Notes on a minibinder against an SCP2 sterol-binding domain-containing protein from Nocardia

One leucine on the target sets the character of this site: it sits exposed on a helix, and side chains from both contacting helices of the binder close over it. Around it lie a threonine and a lysine, a loop carrying an aspartate, and a second helix that presents a valine, a leucine and an arginine. The target is the SCP2 sterol-binding domain-containing protein from Nocardia, and the binder is a 63-residue minibinder. All structures and binding outcomes here are computed predictions; nothing has been measured.

Target sequence: MYDITEIDPAQVSPGEFKNLIASTSDEKLRAALADPNIRNTMLDTVFARMPDRLSVDEARGVDATVLWRVGQTPDEWLVTIRDGGCTVTKATAGVKPTVSLTLGDVLFLRLLSGQASGTKSMLSGKLRVKGDVLFARRVEKLFSTD

Starting binder sequence: MTPEEELRANFEEIMRMLRAELRATSSPAIRREIREHLREVRRDYREIHLALFGDPGPVDEDD

Modelled complex:
């Protein structure tokens, strides 16, 4: 089994990356993410792959903007879903998103790997949702495959 | 605020937001989706509460 600190996320398939996250304890994930080089590489890779992860069926008819606020800084990423695809940019001022999602690094990886529930995370206060709460539930379905 | 009070407050806030959305739409398909979400939130709240704090008792079922 590969150690998460020893692998380049861009060099493994999305399925291999998901399995690596799933097999890594919260303690080991948190320790790896404390290294800003590892953290930035992982976040950059996950967001860069979002267009390829987007469920075609769930994305049909969607025209929305999701602001992801990840970690303690936080790092802000804007994901725009339109015309059956999505584009990903670093967030800039002046954008009014359909929904804003605020969460920690570990939870972000757990949600995108299917290891955590959005509703349970909201209830526990680990996921803060601002804006369209119904659409926030759909976001989980948009990116939860793979 | 205690952890139990925080869980309850989060639950009530989510339920309030979903009920507001339910009142704002007449689409049968969207209303059905919102009701499913309300049930999921109630189920998850009961589950978390039971695991951490004991049986929460009756949860609002009037949706």
């Amino acid at each position: 089994m590969y150690d998460i600190t020893e692998i380049d996320p861009a060099q493994v398939s999305p399925g291999e990356f998901k399995n690596l996250i799933a097999s890594t304890s919260d303690e080991k994930l948190r320790a790896a993410l404390a290294d800003p080089n590892i953290r930035n590489t992982m976040l950059d890779t996950v967001f860069a792959r979002m267009p390829d992860r987007l469920s075609v069926d769930e994305a049909r008819g969607v025209d929305a903007t999701v602001l992801w606020r990840v970690g303690q800084t936080p790092d802000e990423w804007l994901v725009t879903i339109r015309d059956g695809g999505c584009t990903v940019t670093k967030a800039t001022a002046g954008v009014k998103p359909t929904v804003s999602l605020t969460l920690g690094d570990v939870l972000f990886l757990r949600l995108l790997s299917g290891q955590a529930s959005g509703t349970k995370s909201m209830l526990s206060g680990k996921l803060r949702v601002k804006g369209d709460v119904l659409f926030a539930r759909r976001v989980e379905k948009l990116f939860s495959t793979d | 605020m205690t952890p139990e009070e925080e869980l309850r407050a989060n639950f009530e806030e989510i339920m309030r937001m979903l009920r507001a959305e339910l009142r704002a739409t007449s689409s049968p398909a969207i209303r059905r989706e919102i009701r499913e979400h309300l049930r999921e939130v109630r189920r998850d709240y009961r589950e978390i509460h039971l695991a951490l704090f004991g049986d929460p008792g009756p949860v609002d079922e009037d949706d």

The leucine is target Leu123. In the starting model, binder residues Leu7, Asn10, Phe11 and Ile14 on helix 1 and Tyr45 and Ile48 on helix 2 all pack against it, and the Asn10 side chain also hydrogen-bonds to its backbone. Further along helix 1, Met17 meets target Val133, while Glu21 hydrogen-bonds to the backbone of Val133 and Leu134 but sits close to Asp132, a like charge. On helix 2, Glu33 and Ile34 pack on Leu134, Glu40 pairs with Arg137 and hydrogen-bonds to Thr119, Val41 packs on Thr119, and Asp44 and Glu47 lie at Lys120, Glu47 as a salt bridge. Each variant below is compared with the template, meaning the best design so far.

The first variant carries H37F. His37 sits on helix 2 and packs on target Arg137 only. Benchmarked against the template, the H37F variant is predicted to rank higher for binding. Phe37 still packs on Arg137 and now also reaches Val133 and Leu134, while Glu21 loses its hydrogen bond to the Val133 backbone. A likely reason is that a larger, nonpolar ring suits the two aliphatic neighbors better than histidine does. H37F enters the template.

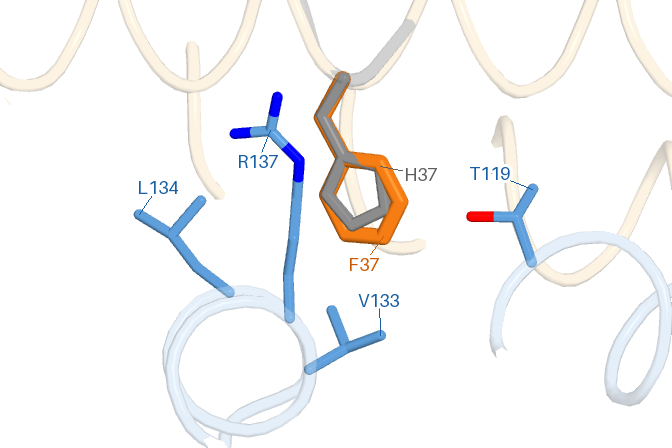
Close-up of H37F, with the old side chain in gray, the new one in orange and target residues Thr119, Val133, Leu134 and Arg137 in blue. Throughout, dashed lines are the polar contacts of just the one model drawn; only those that persist from model to model count as bonds in the text.

The next variant combines I34V, F37Y and V41I, all on helix 2. In the template Ile34 packs on Leu134, Phe37 on Val133, Leu134 and Arg137, and Val41 on Thr119. As for this combination, the binder is predicted to end up binding about as well as before. Val34 and Ile41 keep their predecessors' contacts, and Tyr37 adds Thr119 to those of Phe37. The changes are conservative in size and polarity, which probably explains the small effect. The template stays unchanged.

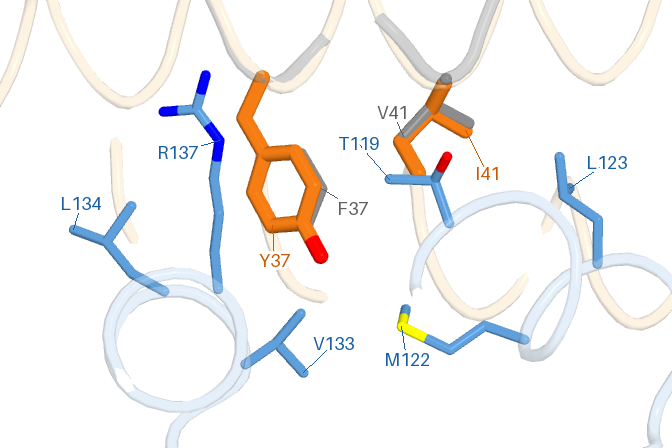
Close-up of F37Y and V41I beside target residues Thr119, Met122, Leu123, Val133, Leu134 and Arg137.

F37R then tests a charged side chain at the same position, where Phe37 packs on Val133, Leu134 and Arg137. Once F37R is introduced, the interaction between binder and target is predicted to weaken. Arg37 touches only Arg137, and the two positive charges lie close together. Loss of the nonpolar contacts and repulsion between like charges both plausibly contribute. Phe37 remains in the template.

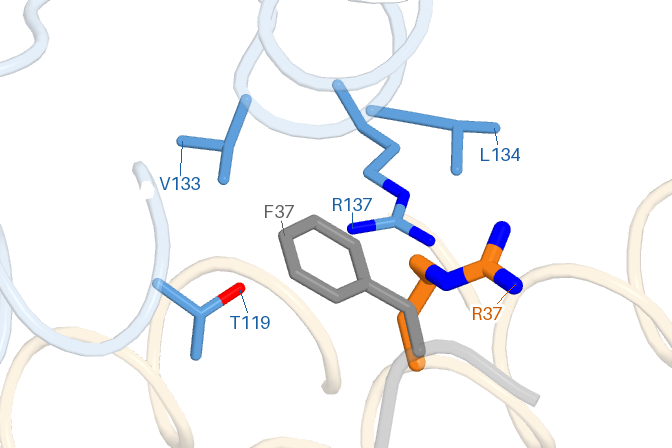
Close-up of F37R with target residues Thr119, Val133, Leu134 and Arg137.

The following variant changes helix 1 with E6A, M17R and E21Q. Glu6 has no steady target contact, Met17 packs on Val133, and Glu21 hydrogen-bonds to the Leu134 backbone while sitting near the like-charged Asp132. Benchmarked against the template, this variant is predicted to rank higher for binding. Arg17 keeps Val133 and its side chain hydrogen-bonds to the backbone of Val129 and Gly131. Gln21 keeps the Leu134 backbone bond and gains one to Asp132; Leu18 now packs on Val133. Ala6 still touches nothing. The added polar contacts may help, but the mutations come together and none can be credited alone. All of them enter the template.

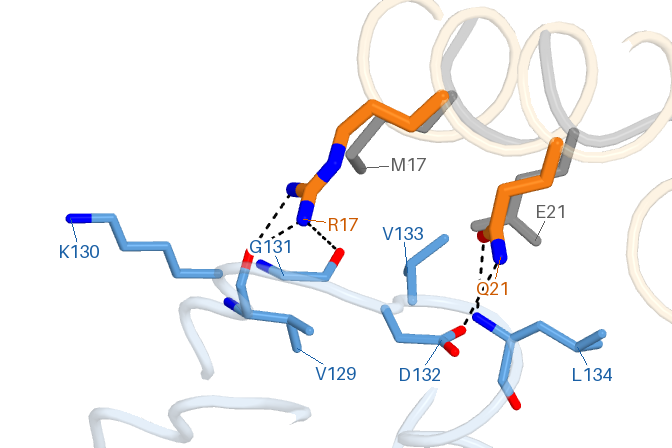
Close-up of M17R and E21Q with target residues Val129, Lys130, Gly131, Asp132, Val133 and Leu134.

L7I, N10S and E40K come next. Leu7 packs on Leu123; Asn10 packs there too and hydrogen-bonds to its backbone; Glu40 packs on and hydrogen-bonds to Thr119 and forms a salt bridge with Arg137. As for this combination, the binder is predicted to end up binding worse. Ser10 preserves both of Asn10's interactions, but Ile7 makes only marginal contact with Leu123, and Lys40 is only loosely placed near Ser117, Thr119 and Arg137. Replacing a negative charge with a positive one opposite an arginine is a plausible cause, though the variant does not separate it from L7I. The template is kept.

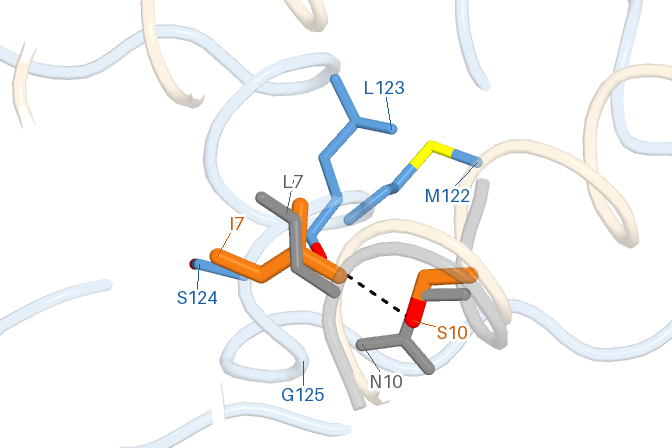
Close-up of L7I and N10S with target residues Met122, Leu123, Ser124 and Gly125.

Another variant joins R17M, R31K and F37Y. Arg17 packs on Val133 and hydrogen-bonds to the backbone of Val129 and Gly131; Arg31 has no steady target contact; Phe37 now packs on Thr119, Val133, Leu134 and Arg137. Once these mutations are introduced, the interaction is predicted to persist essentially unaltered. Met17 retains only Val133, and Lys31 remains without a contact. Tyr37 gives up Val133 and Leu134 but hydrogen-bonds to Thr119, while Glu40 loses its own bond there. New contacts from Gln21 to the Val133 backbone and from Glu33 to Leu134 may offset the losses. The template does not change.

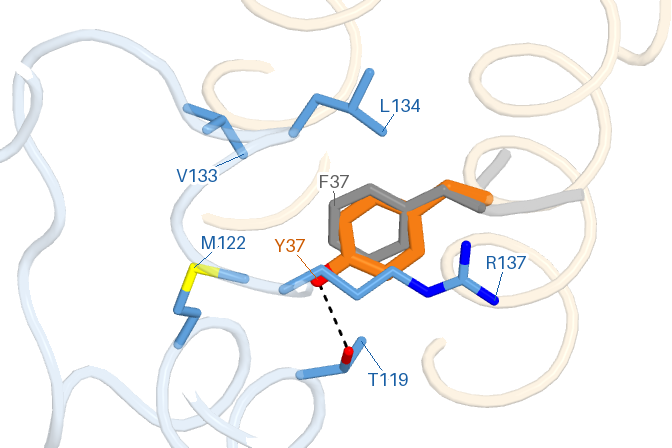
Close-up of F37Y with target residues Thr119, Met122, Val133, Leu134 and Arg137.

Q21W is tried alone. Gln21 hydrogen-bonds to Asp132 and to the backbone of Leu134. Benchmarked against the template, the Q21W variant is predicted to rank lower for binding. Trp21 packs on Asp132, Val133 and Leu134, but both hydrogen bonds are gone, and so is Leu18's contact with Val133. The large ring probably fits poorly beside the charged aspartate and displaces neighboring packing. Gln21 stays.

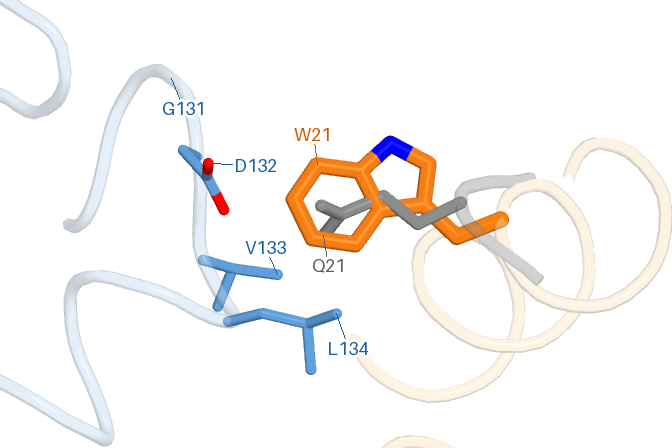
Close-up of Q21W with target residues Gly131, Asp132, Val133 and Leu134.

F37Y now appears by itself, replacing a Phe37 that packs on Thr119, Val133, Leu134 and Arg137. As for F37Y, the binder is predicted to end up binding about as well as before. Tyr37 packs on Thr119 and Arg137 and hydrogen-bonds to Thr119, at the expense of Val133, Leu134 and Glu40's bond to Thr119. Leu18 and Glu33 pick up Leu134. Tyrosine keeps the aromatic ring, and its hydroxyl may compensate for lost nonpolar contact. Phe37 is retained.

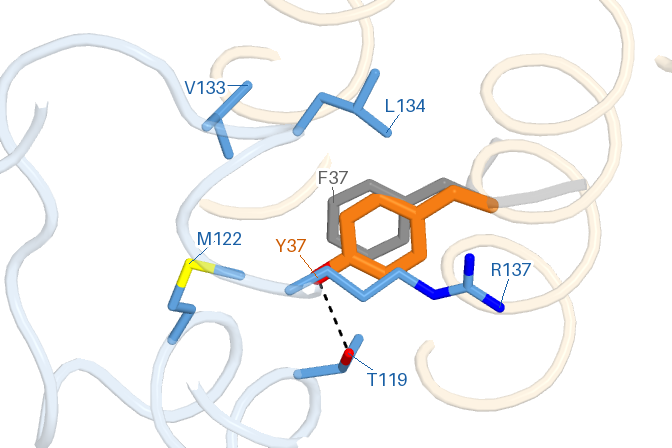
Close-up of F37Y, made as a single mutation, with target residues Thr119, Met122, Val133, Leu134 and Arg137.

The next variant holds Q21M, F37W and E40R. Gln21 bonds to Asp132 and the Leu134 backbone, Phe37 packs on Thr119, Val133, Leu134 and Arg137, and Glu40 engages Thr119 and Arg137. Once these are introduced, the interaction is predicted to weaken greatly. Met21 reaches only Leu134, Trp37 only Arg137, and Arg40 faces Arg137 with a like charge; Leu18 also leaves Val133. Swapping the salt bridge for repulsion is a likely contributor, but its share cannot be isolated. The template stands.

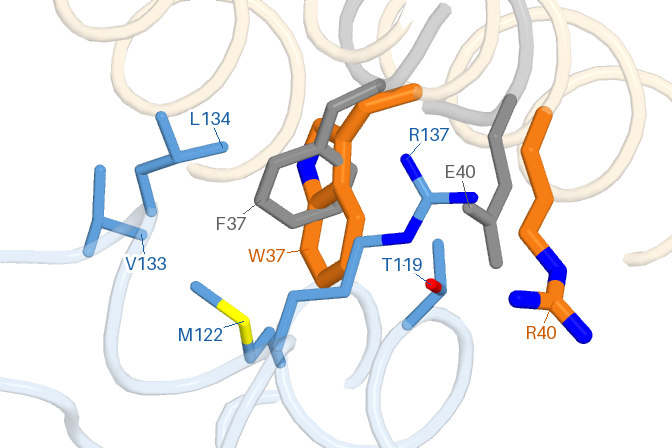
Close-up of F37W and E40R with target residues Thr119, Met122, Val133, Leu134 and Arg137.

I14D, I30R and V41A follow. Ile14 packs on Met122 and Leu123, Ile30 makes only slight contact with Leu134, and Val41 packs on Thr119. Benchmarked against the template, this variant is predicted to rank far lower for binding. The model no longer places the binder with confidence, so its new contacts cannot be read. Putting a charged aspartate where isoleucine met two nonpolar side chains is a plausible cause, without being separable from the other mutations. None is carried forward.

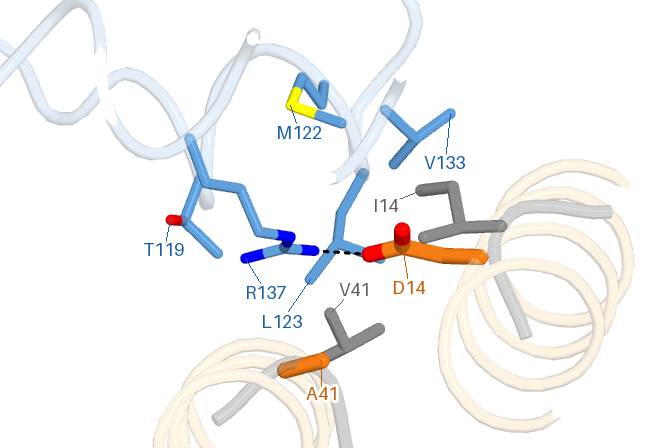
Close-up of I14D and V41A with target residues Thr119, Met122, Leu123, Val133 and Arg137.

I48L concerns the end of helix 2, where Ile48 packs on Lys120 and Leu123. As for I48L, the binder is predicted to end up binding about as well as before. Leu48 makes the same contacts, as might be expected from a nonpolar side chain of equal size, though Glu40 loses its hydrogen bond to Thr119. Ile48 stays in the template.

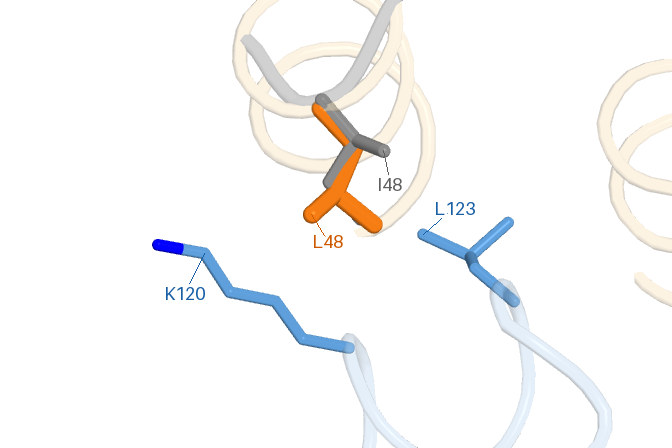
Close-up of I48L with target residues Lys120 and Leu123.

D44N removes a negative charge from helix 2. Asp44 packs on Thr119 and Lys120. Once D44N is introduced, the interaction is predicted to persist nearly unaltered. Asn44 packs on the same residues, while Val41 drops its contact with Thr119. The similar size of the two side chains may matter more here than the charge, since Asp44 forms no salt bridge with Lys120 in the template. Asp44 is kept.

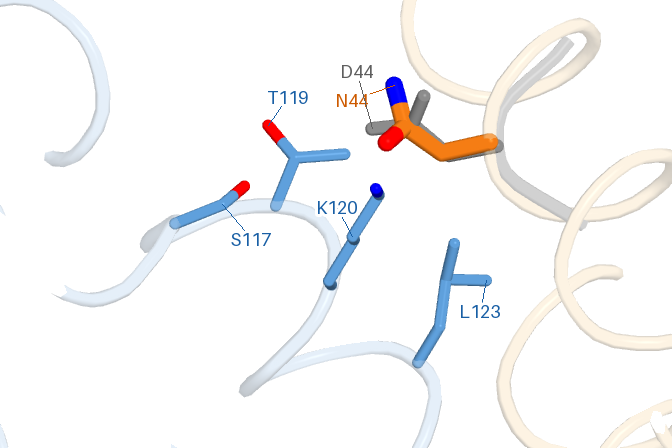
Close-up of D44N with target residues Ser117, Thr119, Lys120 and Leu123.

R17M and F37Y return, this time with V41N. Arg17 holds Val133 and the backbone of Val129 and Gly131, Phe37 packs on Thr119, Val133, Leu134 and Arg137, and Val41 packs on Thr119. Benchmarked against the template, this variant is predicted to rank far lower for binding. Met17 keeps Val133; Tyr37 packs on Leu134 and Arg137 and hydrogen-bonds to target Lys141; Asn41 hardly meets Thr119 or Leu123. Glu33 gains a salt bridge with target Arg138, Gln21 packs on Leu134, and Glu40 loses its Thr119 bond. Because R17M and F37Y were tolerated together earlier, polar Asn41 is the likelier problem, though this is not tested alone. The template remains as it was.

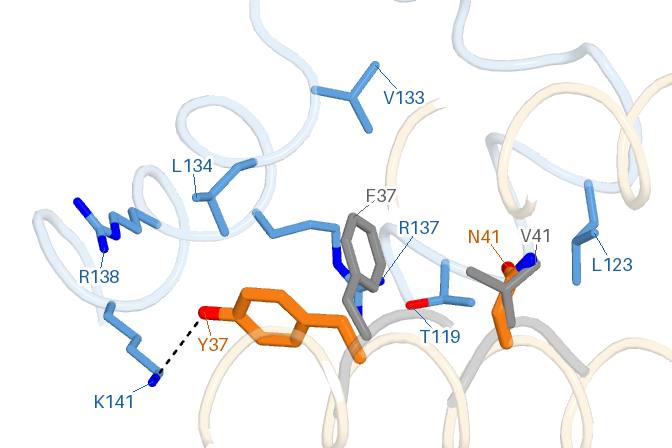
Close-up of F37Y and V41N with target residues Thr119, Leu123, Val133, Leu134, Arg137, Arg138 and Lys141.

Y45I replaces an aromatic residue that packs on Leu123. As for Y45I, the binder is predicted to end up binding about as well as before. Ile45 also packs on Leu123, so a nonpolar aliphatic side chain seems to serve as well as the ring. Tyr45 stays.

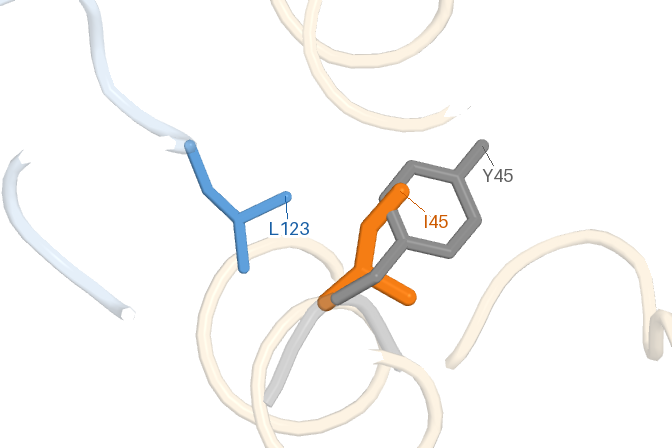
Close-up of Y45I with target residue Leu123.

F11K puts a charge on helix 1, where Phe11 packs on Leu123. Once F11K is introduced, the interaction is predicted to persist with little change. Lys11 still packs on Leu123, perhaps through the aliphatic part of its long side chain; Val41 loses Thr119. Phe11 is retained.

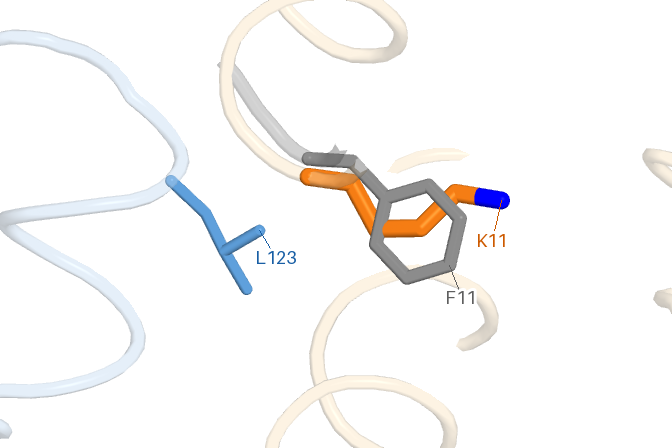
Close-up of F11K with target residue Leu123.

F11M, Q21E and E47G are then combined. Phe11 packs on Leu123, Gln21 bonds to Asp132 and the Leu134 backbone, and Glu47 forms a salt bridge with Lys120. Benchmarked against the template, this variant is predicted to rank about equally for binding. Met11 keeps Leu123, but Glu21 loses both bonds and sits near like-charged Asp132, Gly47 has no steady contact, and Val41 leaves Thr119. The contacts do not explain why these losses cost so little. No mutation is adopted.

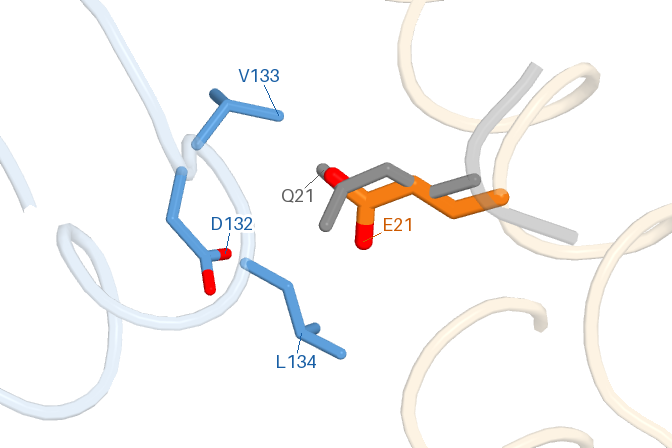
Close-up of Q21E with target residues Asp132, Val133 and Leu134.

Larger rings arrive with N10F, I14F and F37W. Asn10 packs on Leu123 and bonds to its backbone, Ile14 packs on Met122 and Leu123, and Phe37 covers Thr119, Val133, Leu134 and Arg137. As for this combination, the binder is predicted to end up binding worse. Phe10 spreads over Leu123, Ser124 and Gly125, Phe14 adds Thr119, and Trp37 keeps its packing on Val133, Leu134 and Arg137 while hydrogen-bonding to Thr119. Yet Gln21 loses both its bonds, keeping only packing on Leu134, and Leu18 leaves Val133. The added bulk may shift the helix, but no single ring can be blamed. The template holds.

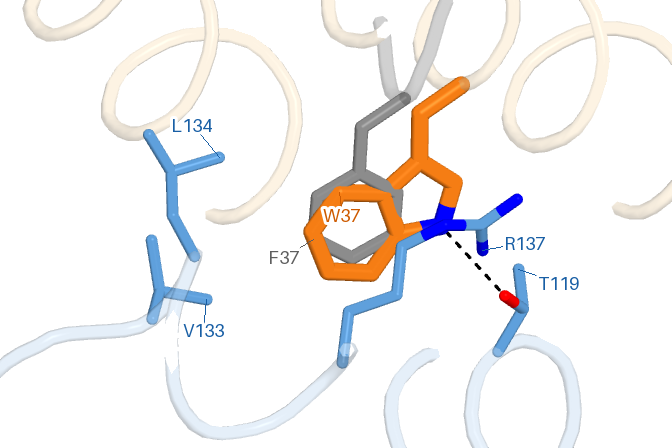
Close-up of F37W with target residues Thr119, Val133, Leu134 and Arg137.

R17L, Q21K and I48E form another variant. Arg17 packs on Val133 and bonds to the backbone of Val129 and Gly131, Gln21 bonds to Asp132 and the Leu134 backbone, and Ile48 packs on Lys120 and Leu123. Once these are introduced, the interaction is predicted to weaken. Leu17 has no steady contact; Lys21 gains a salt bridge with Asp132 and packs on Leu134; Glu48 keeps Lys120 but loses Leu123. Glu33 gains Leu134 and Leu18 loses Val133. A charged residue replacing nonpolar Ile48 may contribute, but the mutations are not separated. The template is unchanged.

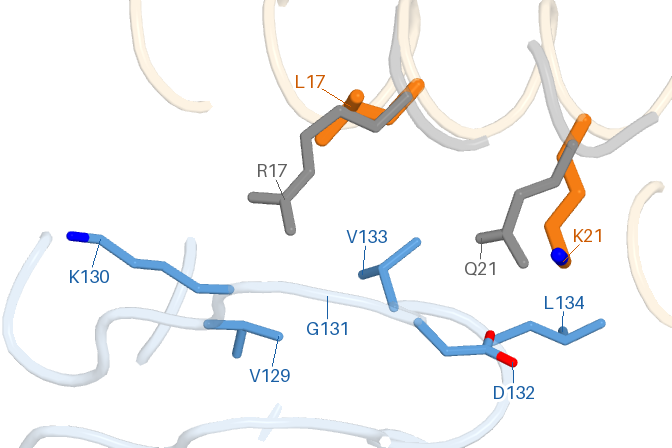
Close-up of R17L and Q21K with target residues Val129, Lys130, Gly131, Asp132, Val133 and Leu134.

The best design overall is therefore the starting binder with H37F, E6A, M17R and E21Q. It is predicted to bind far better than the start, and its modelled interface is confident.

Final binder sequence: MTPEEALRANFEEIMRRLRAQLRATSSPAIRREIREFLREVRRDYREIHLALFGDPGPVDEDD

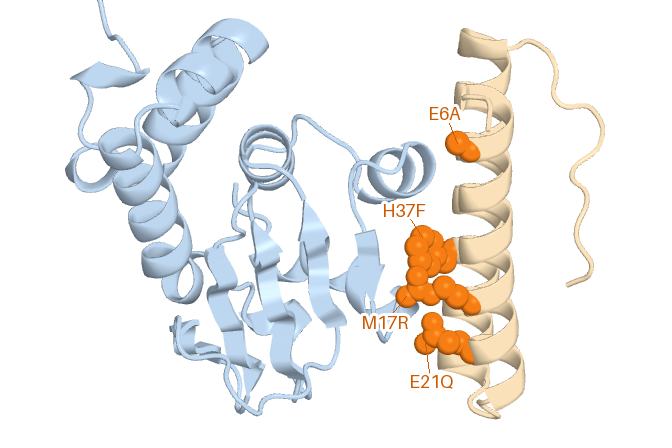
The whole final complex, with the target in pale blue, the binder in pale orange and the side chains that differ from the start shown as orange spheres.

For this target, the predictions favor an aromatic, uncharged residue at binder position 37, beside Val133, Leu134 and Arg137: Phe improves on His, Tyr matches Phe, and Arg is worse. Trp appears there only in weaker combinations, so its own effect is unknown. Around Leu123, the predictions favor broad nonpolar cover from positions 7, 11, 14, 45 and 48, with some freedom: Ile serves at 45, Leu at 48, and even Lys at 11. Charge at 14 or 48 looks risky, on the evidence of combined mutations only. At position 21, Gln is a sound choice near Asp132, and Trp is best avoided; Glu is tolerated in one combination, so the hydrogen bonds of Gln are not clearly essential. Arg17 adds backbone bonds, but Met can replace it without a clear predicted loss. Glu40 suits Arg137, and both combinations that place a positive charge there fare worse. Small nonpolar Val41 or Ile41 suits Thr119, while Asn41 is doubtful. Asp44 and Asn44 look interchangeable beside Lys120.